# Nanobody edits at the interface with DNA polymerase V

The target is DNA polymerase V from Enterobacteriaceae.

Target sequence, possibly a single domain: MPRKSEVGAAFRAAIELNPKGYKCLRTTDFVRELRARNWPFNNSDANAWIRRYQPDFVDKTEGEGDNRYWILRNMGRVH

Starting nanobody, numbered sequentially rather than by an antibody scheme: EVQLVESGGGLVQAGGSLRLSCAASGFTVSTANSYWYRQAPGKEREWVAAIFSNGDTDYADSVKGRFTISRDNSKNTVYLQMNSLKPEDTAVYYCNVFRLYDGFPLGDYWGQGTQVTVSS

Computed backbone of the complex, before any changes:
């Protein structure tokens, strides 16, 4: 089963625009999209995947825990 | 070569219990995320339970409180304990292992499945 393409699709579906128009997501939003696609991750594995495959997203979380706040670095234009 | 062999399926009356086994070879099961999926006739495959490499577990809402996933590392085997079985649990149950190393996918492996039939 070609399941690897579904992780990328789940990540793209979890991306939102913050009030300043920057692309961002929370780890739990990504995990929710994976669960909807019938493939649950835990937050730890989701974060590891983002670090490896989405290096342009930077962890901008204030505080501790595994539900991280990821923002596309260099403030890519979304407008 | 990675192999997954499911066993423990069968016919059981509603309210009964079964324990499924997934014996793994070719890798160490504790280094991977292990899943049980099921597929009933005419339906799409659905996720049932997960045990992650760090030991965390998760369950589909339809089985929470009735099913327990576990792992015995000395036997390199993943289990699904199914209690309080219902006719809607009737399906072929598949073991799935997804191997990751620091986010890098090393492999996605499936067993051939074991039939569970719950009579009313």
């Amino acid at each position: 089963m070609p399941r690897k393409s579904e992780v990328g699709a789940a990540f793209r579906a979890a991306i939102e625009l913050n009030p300043k128009g920057y692309k961002c997501l929370r780890t739990t939003d990504f995990v929710r999209e994976l669960r909807a696609r019938n493939w649950p991750f835990n937050n730890s594995d989701a974060n590891a995947w983002i670090r490896r495959y989405q290096p342009d997203f930077v962890d901008k979380t204030e505080g501790e825990g595994d539900n991280r706040y990821w923002i596309l670095r260099n403030m890519g234009r979304v407008h | 070569e990675v192999q997954l062999v499911e066993s423990g399926g069968g016919l059981v009356q509603a309210g009964g219990s079964l324990r499924l086994s997934c014996a793994a070879s070719g890798f160490t099961v504790s280094t991977a995320n292990s899943y049980w999926y099921r597929q009933a006739p005419g339906k799409e495959r659905e996720w049932v339970a997960a045990i992650f490499s760090n030991g965390d577990t998760d369950y589909a809402d339809s089985v929470k409180g009735r099913f327990t996933i576990s792992r015995d590392n000395s036997k390199n085997t993943v289990y699904l304990q199914m209690n309080s079985l219902k006719p809607e649990d009737t399906a072929v149950y598949y073991c799935n292992v997804f191997r990751l190393y620091d986010g890098f996918p090393l492999g996605d492996y499936w067993g051939q499945g074991t039939q569970v039939t719950v009579s009313s």

The structures and binding effects described here may be plausible, but all are computed and none is measured.

## CDR3 near target R52 and D45

Step 1. Is F104A, in the binder's CDR3, predicted to be affinity-enhancing, affinity-reducing or neutral?

Result: Affinity-enhancing in the prediction, so F104A enters the parent sequence. The phenylalanine rests against R52 in a target helix, and the much smaller alanine keeps that contact. The ring appears dispensable, though the contacts do not explain why removing it helps.

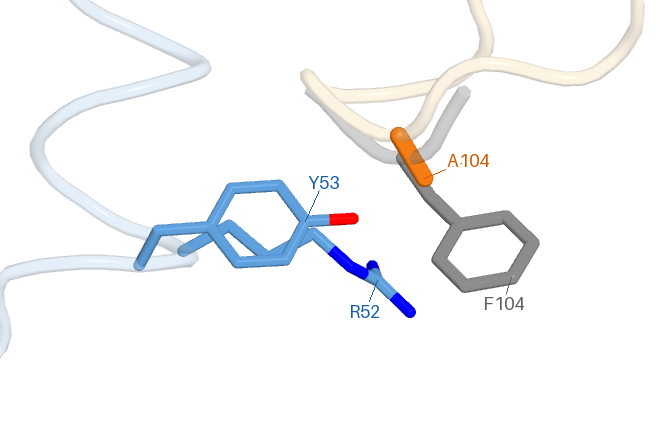
F104A beside target R52 and Y53, with the old side chain in gray, the new one in orange and target residues in blue. The close-ups each come from a single predicted structure, whose polar contacts are dashed; the description keeps to bonds found in a majority of the models.

Step 2. How does predicted affinity respond to L100G in CDR3?

Result: Predicted affinity falls, and the parent keeps L100. Leucine lies against target D45, whereas glycine makes no lasting contact. Binder Y35 also loses its hydrogen bond and packing with target W39, and binder A104 leaves target R52. The leucine may therefore brace the loop as well as touch the target.

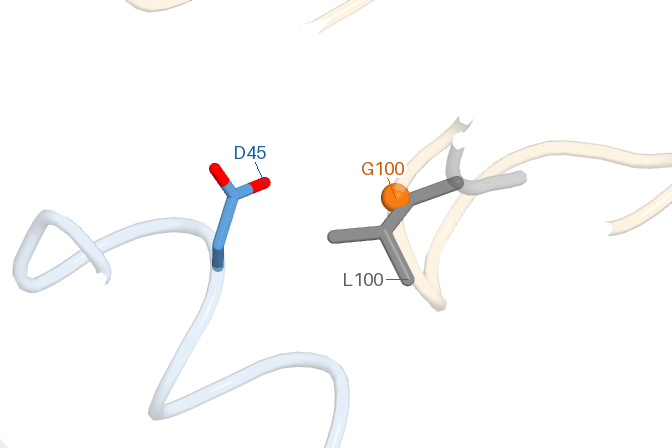
L100G beside target D45.

## CDR2 and CDR3 along target R35 to Y53

Step 3. Before I order F52Y, in CDR2, is it expected to hurt binding?

Result: No, it is predicted to be essentially neutral, and the parent stays as it is. Binder F52 covers the target loop residues P40, F41 and N42. Tyrosine retains F41 and N42, which suggests that the site accepts a similar ring carrying a hydroxyl.

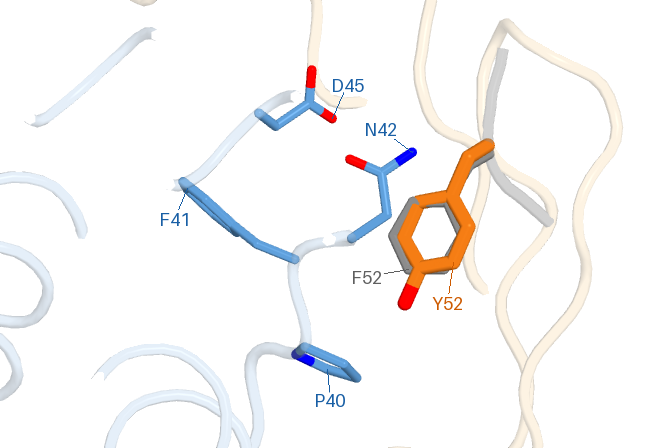
F52Y with target P40, F41, N42 and D45.

Step 4. What is the call on F52W and D58F in CDR2 with D102Y in CDR3: keep, cut or indifferent?

Result: Cut; predicted binding worsens sharply. In the parent, F52 sits on target P40 to N42, D58 forms a salt bridge with target R35, and D102 grazes target A48 and R52. The variant cannot be placed reliably, so its contacts are unknown. Added bulk and the lost charge pair are both plausible causes, but no single edit can be blamed.

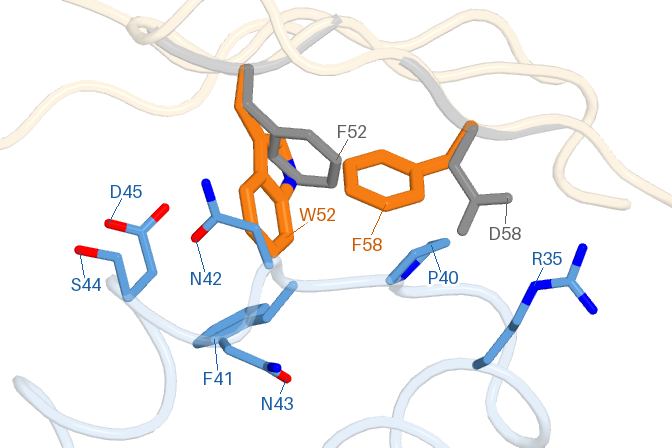
F52W and D58F laid onto the parent's pose, near target R35 and P40 through D45.

Step 5. Would leaving the CDR3 edit G103V off the panel mean missing a better binder?

Result: No; predicted binding declines, so G103 stays. The glycine skims target A48, W49, R52 and Y53, while valine only brushes R52. Next door, binder A104 loses target R52 and binder P105 loses target Y53. A branched residue may prevent a backbone shape that glycine allows.

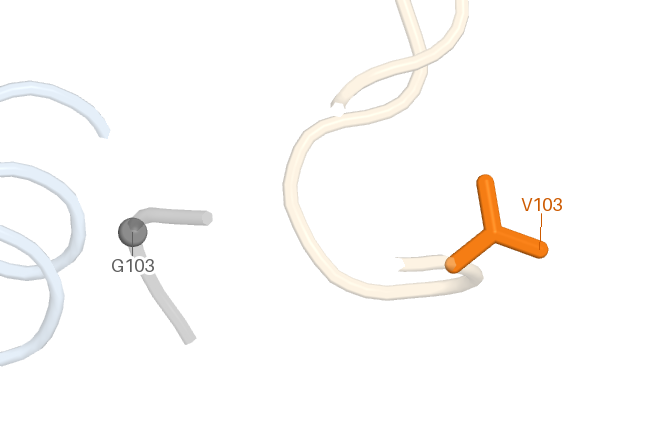
G103V, with the parent binder laid onto the new pose and no target residue near enough to draw.

Step 6. How would you classify D58N in CDR2: affinity-enhancing, affinity-reducing or neutral?

Result: Affinity-reducing, by prediction, and the parent retains D58. The salt bridge to target R35 dwindles to a glancing contact. Asparagine is nearly the same size as aspartate but uncharged, so the negative charge is probably what matters opposite this arginine.

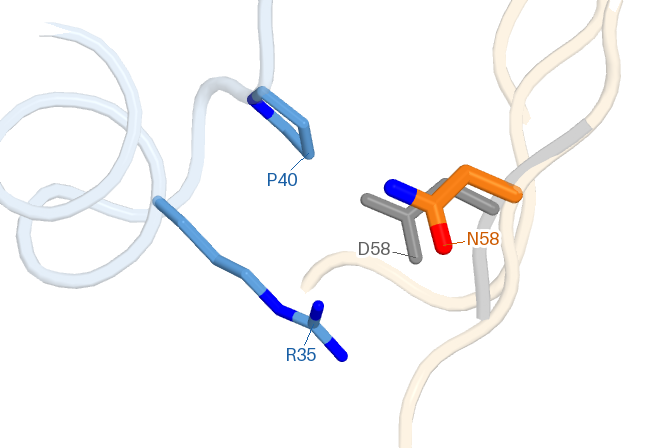
D58N with target R35 and P40.

Step 7. What change in predicted affinity follows from F52L in CDR2?

Result: Predicted affinity falls steeply, and the edit is discarded. Leucine holds target F41 and N42 but not P40, and the binder shifts. Binder Y37, A50 and L100 gain packing against target R3, P40 and W49, respectively. However, framework residues R45 and W47 lose their backbone hydrogen bonds to target N38, and binder D61 loses its salt bridge to target R35.

Tyrosine also gives up target P40 in step 3, at no evident cost, so that loss alone is a poor explanation. More likely, a flat ring at position 52 helps seat the whole nanobody.

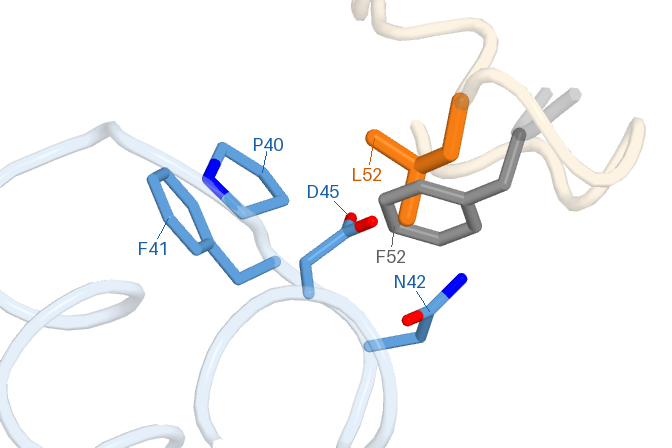
F52L with target P40, F41, N42 and D45.

## The target's N-terminus and central loop

Step 8. Before D108Y, in CDR3, goes on the order sheet, does it hurt binding?

Result: Yes, predicted binding suffers badly, and D108 remains. Aspartate both packs against target R3 and pairs with its charge. Tyrosine spreads across target R3, K4 and W39, and binder Y37 and W110 pick up target P2, but the salt bridge is gone. So are the hydrogen bonds from binder Y35 to target W39 and binder N96 to target R3, along with binder D61's bridge to target R35. Extra packing seems a poor trade for these polar links.

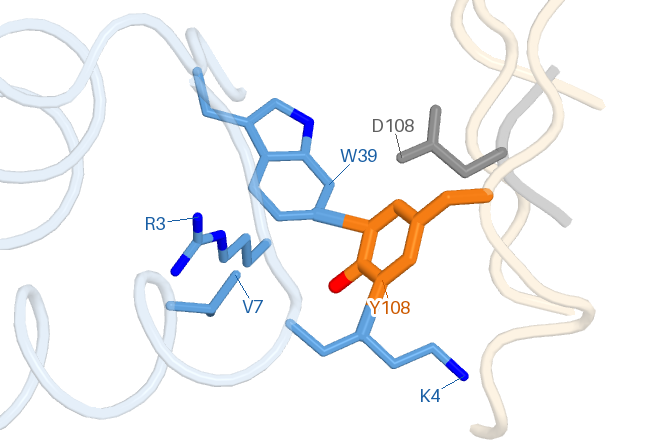
D108Y among target R3, K4, V7 and W39.

Step 9. Keep, cut or indifferent: N54D and D58A in CDR2, together with A104H in CDR3?

Result: Cut; modelled binding worsens. Binder D54 turns a faint contact with target N42 into a hydrogen bond, and binder H104 stays on target R52 while adding a hydrogen bond to Y53. Binder A58, however, loses the salt bridge to target R35. That loss could outweigh the new bonds, in line with step 6, but the three effects are not separated here.

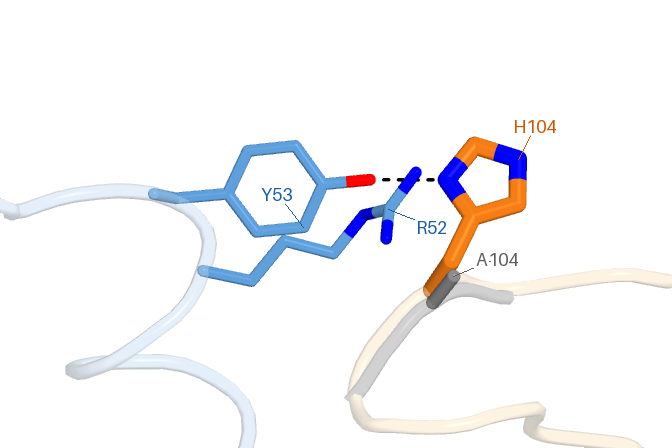
A104H beside target R52 and Y53.

Step 10. If the panel omits F52V, in CDR2, does it miss a better binder?

Result: No; predicted binding declines greatly, and the parent is unchanged. No dependable arrangement emerges for the complex. Valine is short and branched, and presumably cannot replace the ring that spans target P40, F41 and N42.

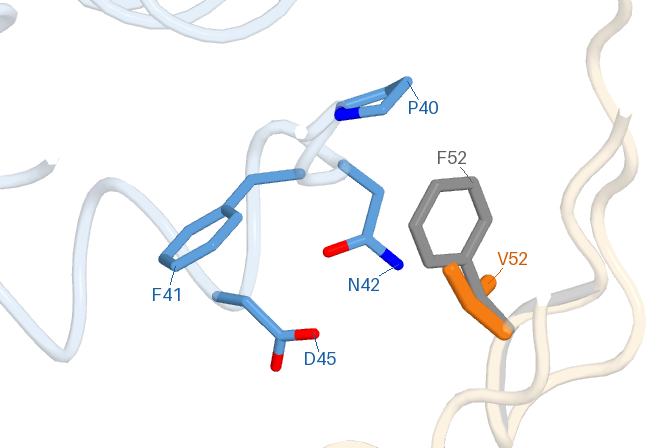
F52V laid onto the parent's pose, with target P40, F41, N42 and D45.

Step 11. Does F98L, in CDR3, count as affinity-enhancing, affinity-reducing or neutral?

Result: It is predicted to be affinity-enhancing, and it joins F104A in the parent sequence. Before the edit, binder F98 leans on target W39. Leucine instead contacts target R3 and F41, while the binder's framework residues Y37 and W110 take up packing against W39. Binder Y35 loses its contacts with W39, and binder P105 leaves target K4. The smaller hydrophobic side chain may let its neighbours settle more comfortably around the target's tryptophan.

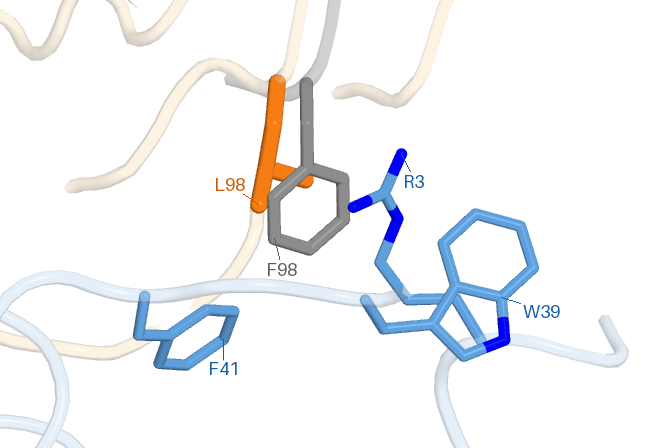
F98L among target R3, W39 and F41.

Step 12. What happens to predicted affinity with F52Y and N54D in CDR2 plus P105L in CDR3?

Result: Predicted affinity holds steady, and the set is not adopted. Binder Y52 keeps target F41 and N42 but drops P40, and binder D54 hydrogen-bonds to N42 just as N54 does in the current parent. At binder position 105, proline's packing against target Y53 gives way to light leucine contacts with target R3, K4, W49 and Y53. A flat outcome can conceal edits that offset one another.

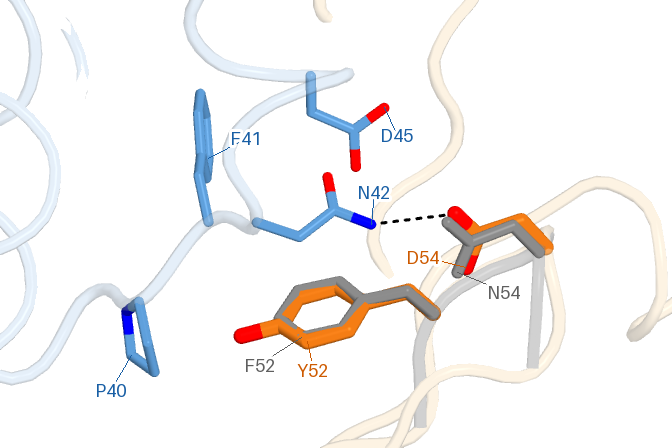
F52Y and N54D with target P40, F41, N42 and D45.

Step 13. If I order F52N in CDR2 with G103S and D108E in CDR3, should I expect binding to suffer?

Result: Yes, predicted binding suffers severely, and none of the edits is kept. The variant has no trustworthy placement on the target. In the parent, F52 covers target P40 to N42, G103 lies lightly against target A48, W49 and Y53, and D108 touches target M1 and bridges to R3. Losing the ring fits the leucine and valine results at position 52, although serine or the longer glutamate could also contribute.

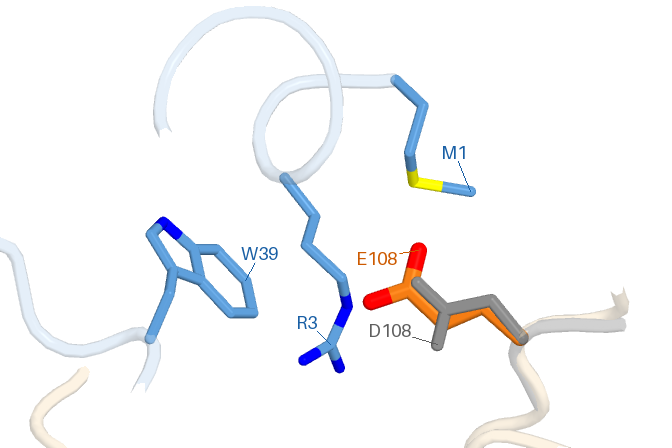
D108E laid onto the parent's pose, near target M1, R3 and W39.

## The binder loops around target P40, N42 and R3

Step 14. What is your call on Y35F in CDR1 with L100G and G103D in CDR3: keep, cut or indifferent?

Result: Cut; computed binding is far weaker. The complex is too uncertain to read contacts from. Phenylalanine lacks the hydroxyl that lets binder Y35 hydrogen-bond to the backbone of target P40. L100G removes the side chain resting on target D45, and G103D puts a charge near target A48, W49 and Y53. L100G is already unfavorable alone in step 2, but each edit's share here is unknown.

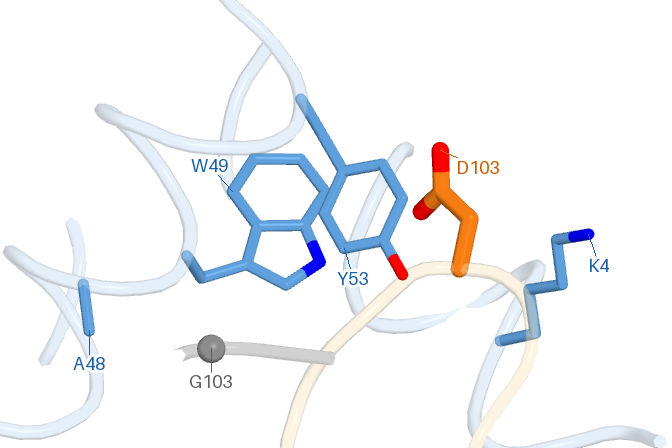
G103D laid onto the parent's pose, near target K4, A48, W49 and Y53.

Step 15. Would skipping the single CDR2 edit N54D mean passing over a better binder?

Result: No; binding is predicted to decline, so N54 stays. Both asparagine and aspartate hydrogen-bond to target N42, so the contacts do not account for the difference. One possibility is that another negative charge is unwelcome close to binder D56 and D58.

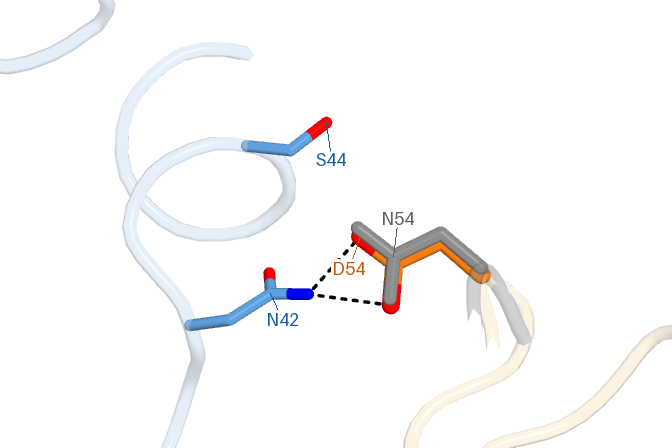
N54D beside target N42 and S44.

Step 16. Which describes N96H in CDR3: affinity-enhancing, affinity-reducing or neutral?

Result: Strongly affinity-reducing in the prediction, and the parent keeps N96. Asparagine hydrogen-bonds to target R3, whereas histidine only grazes target M1 and W39. Binder D108 loses its salt bridge to R3, and binder L98 comes away from target R3 and F41. New contacts from binder P105 and D108 to target M1 do not compensate. The small amide probably helps hold the arginine where its other partners can reach it.

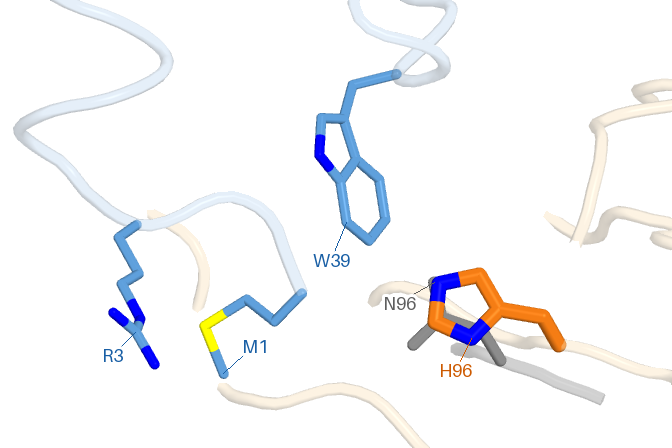
N96H with target M1, R3 and W39.

Step 17. How does predicted affinity change with F52Y and D56E in CDR2 plus P105L in CDR3?

Result: Predicted affinity rises, and all three edits enter the parent sequence. Here binder Y52 keeps contact with target P40, F41 and N42. Binder E56 hydrogen-bonds to N42, which the shorter aspartate scarcely reaches. Binder L105 trades proline's packing on target Y53 for light contacts with target R3, K4, F41, W49 and Y53, and binder D108 gains packing against R3.

Step 12 shares F52Y and P105L and is neutral, which makes the glutamate's reach an appealing explanation. Yet that step also carries N54D, which is unfavorable alone, so the gain cannot be assigned to D56E.

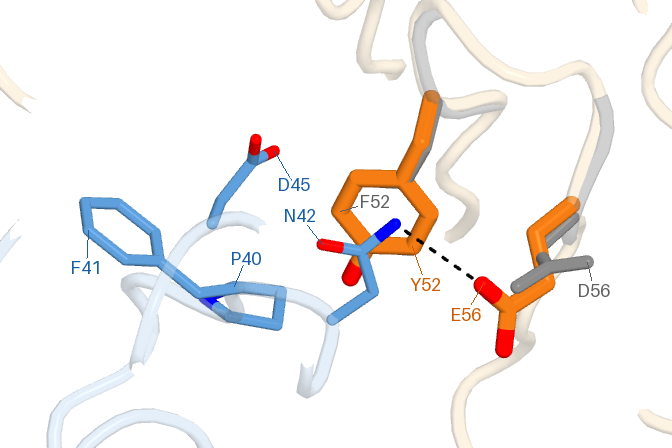
F52Y and D56E with target P40, F41, N42 and D45.

## The whole interface

The best design carries F52Y, D56E, F98L, F104A and P105L. It is predicted to bind far better than the starting nanobody, and its interface is modelled with confidence.

Its sequence: EVQLVESGGGLVQAGGSLRLSCAASGFTVSTANSYWYRQAPGKEREWVAAIYSNGETDYADSVKGRFTISRDNSKNTVYLQMNSLKPEDTAVYYCNVLRLYDGALLGDYWGQGTQVTVSS

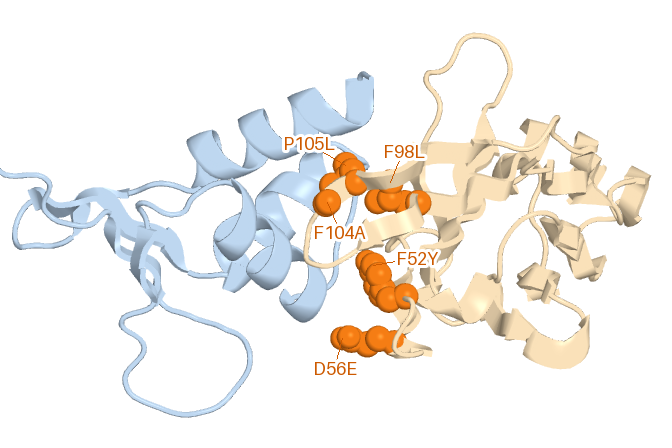
The whole final complex, with the target in pale blue, the binder in pale orange and the side chains that differ from the start as orange spheres.

What does this target want from a binder?

The predictions favor an acidic partner for each of two target arginines: binder D58 for R35, and binder D108, supported by N96, for R3. They also favor phenylalanine or tyrosine at binder position 52, against the target's P40 to N42 loop. Nearby, the best design meets target N42 with a neutral N54 and a long, acidic E56. Binder Y35 holds target P40, and framework residues Y37, R45 and W47 hydrogen-bond to target N38, though none of these four is tested alone.

In CDR3, the predictions favor leucine at 98 and 100, glycine at 103 and alanine over phenylalanine at 104, with leucine tolerated at 105 in combination. They argue against aliphatic replacements at 52, removing the charge at 58 or 108, aspartate at 54, histidine at 96, glycine at 100 and valine at 103. Above all, they disfavor gaining new contacts at the expense of the salt bridges and hydrogen bonds to target R3, R35 and N38.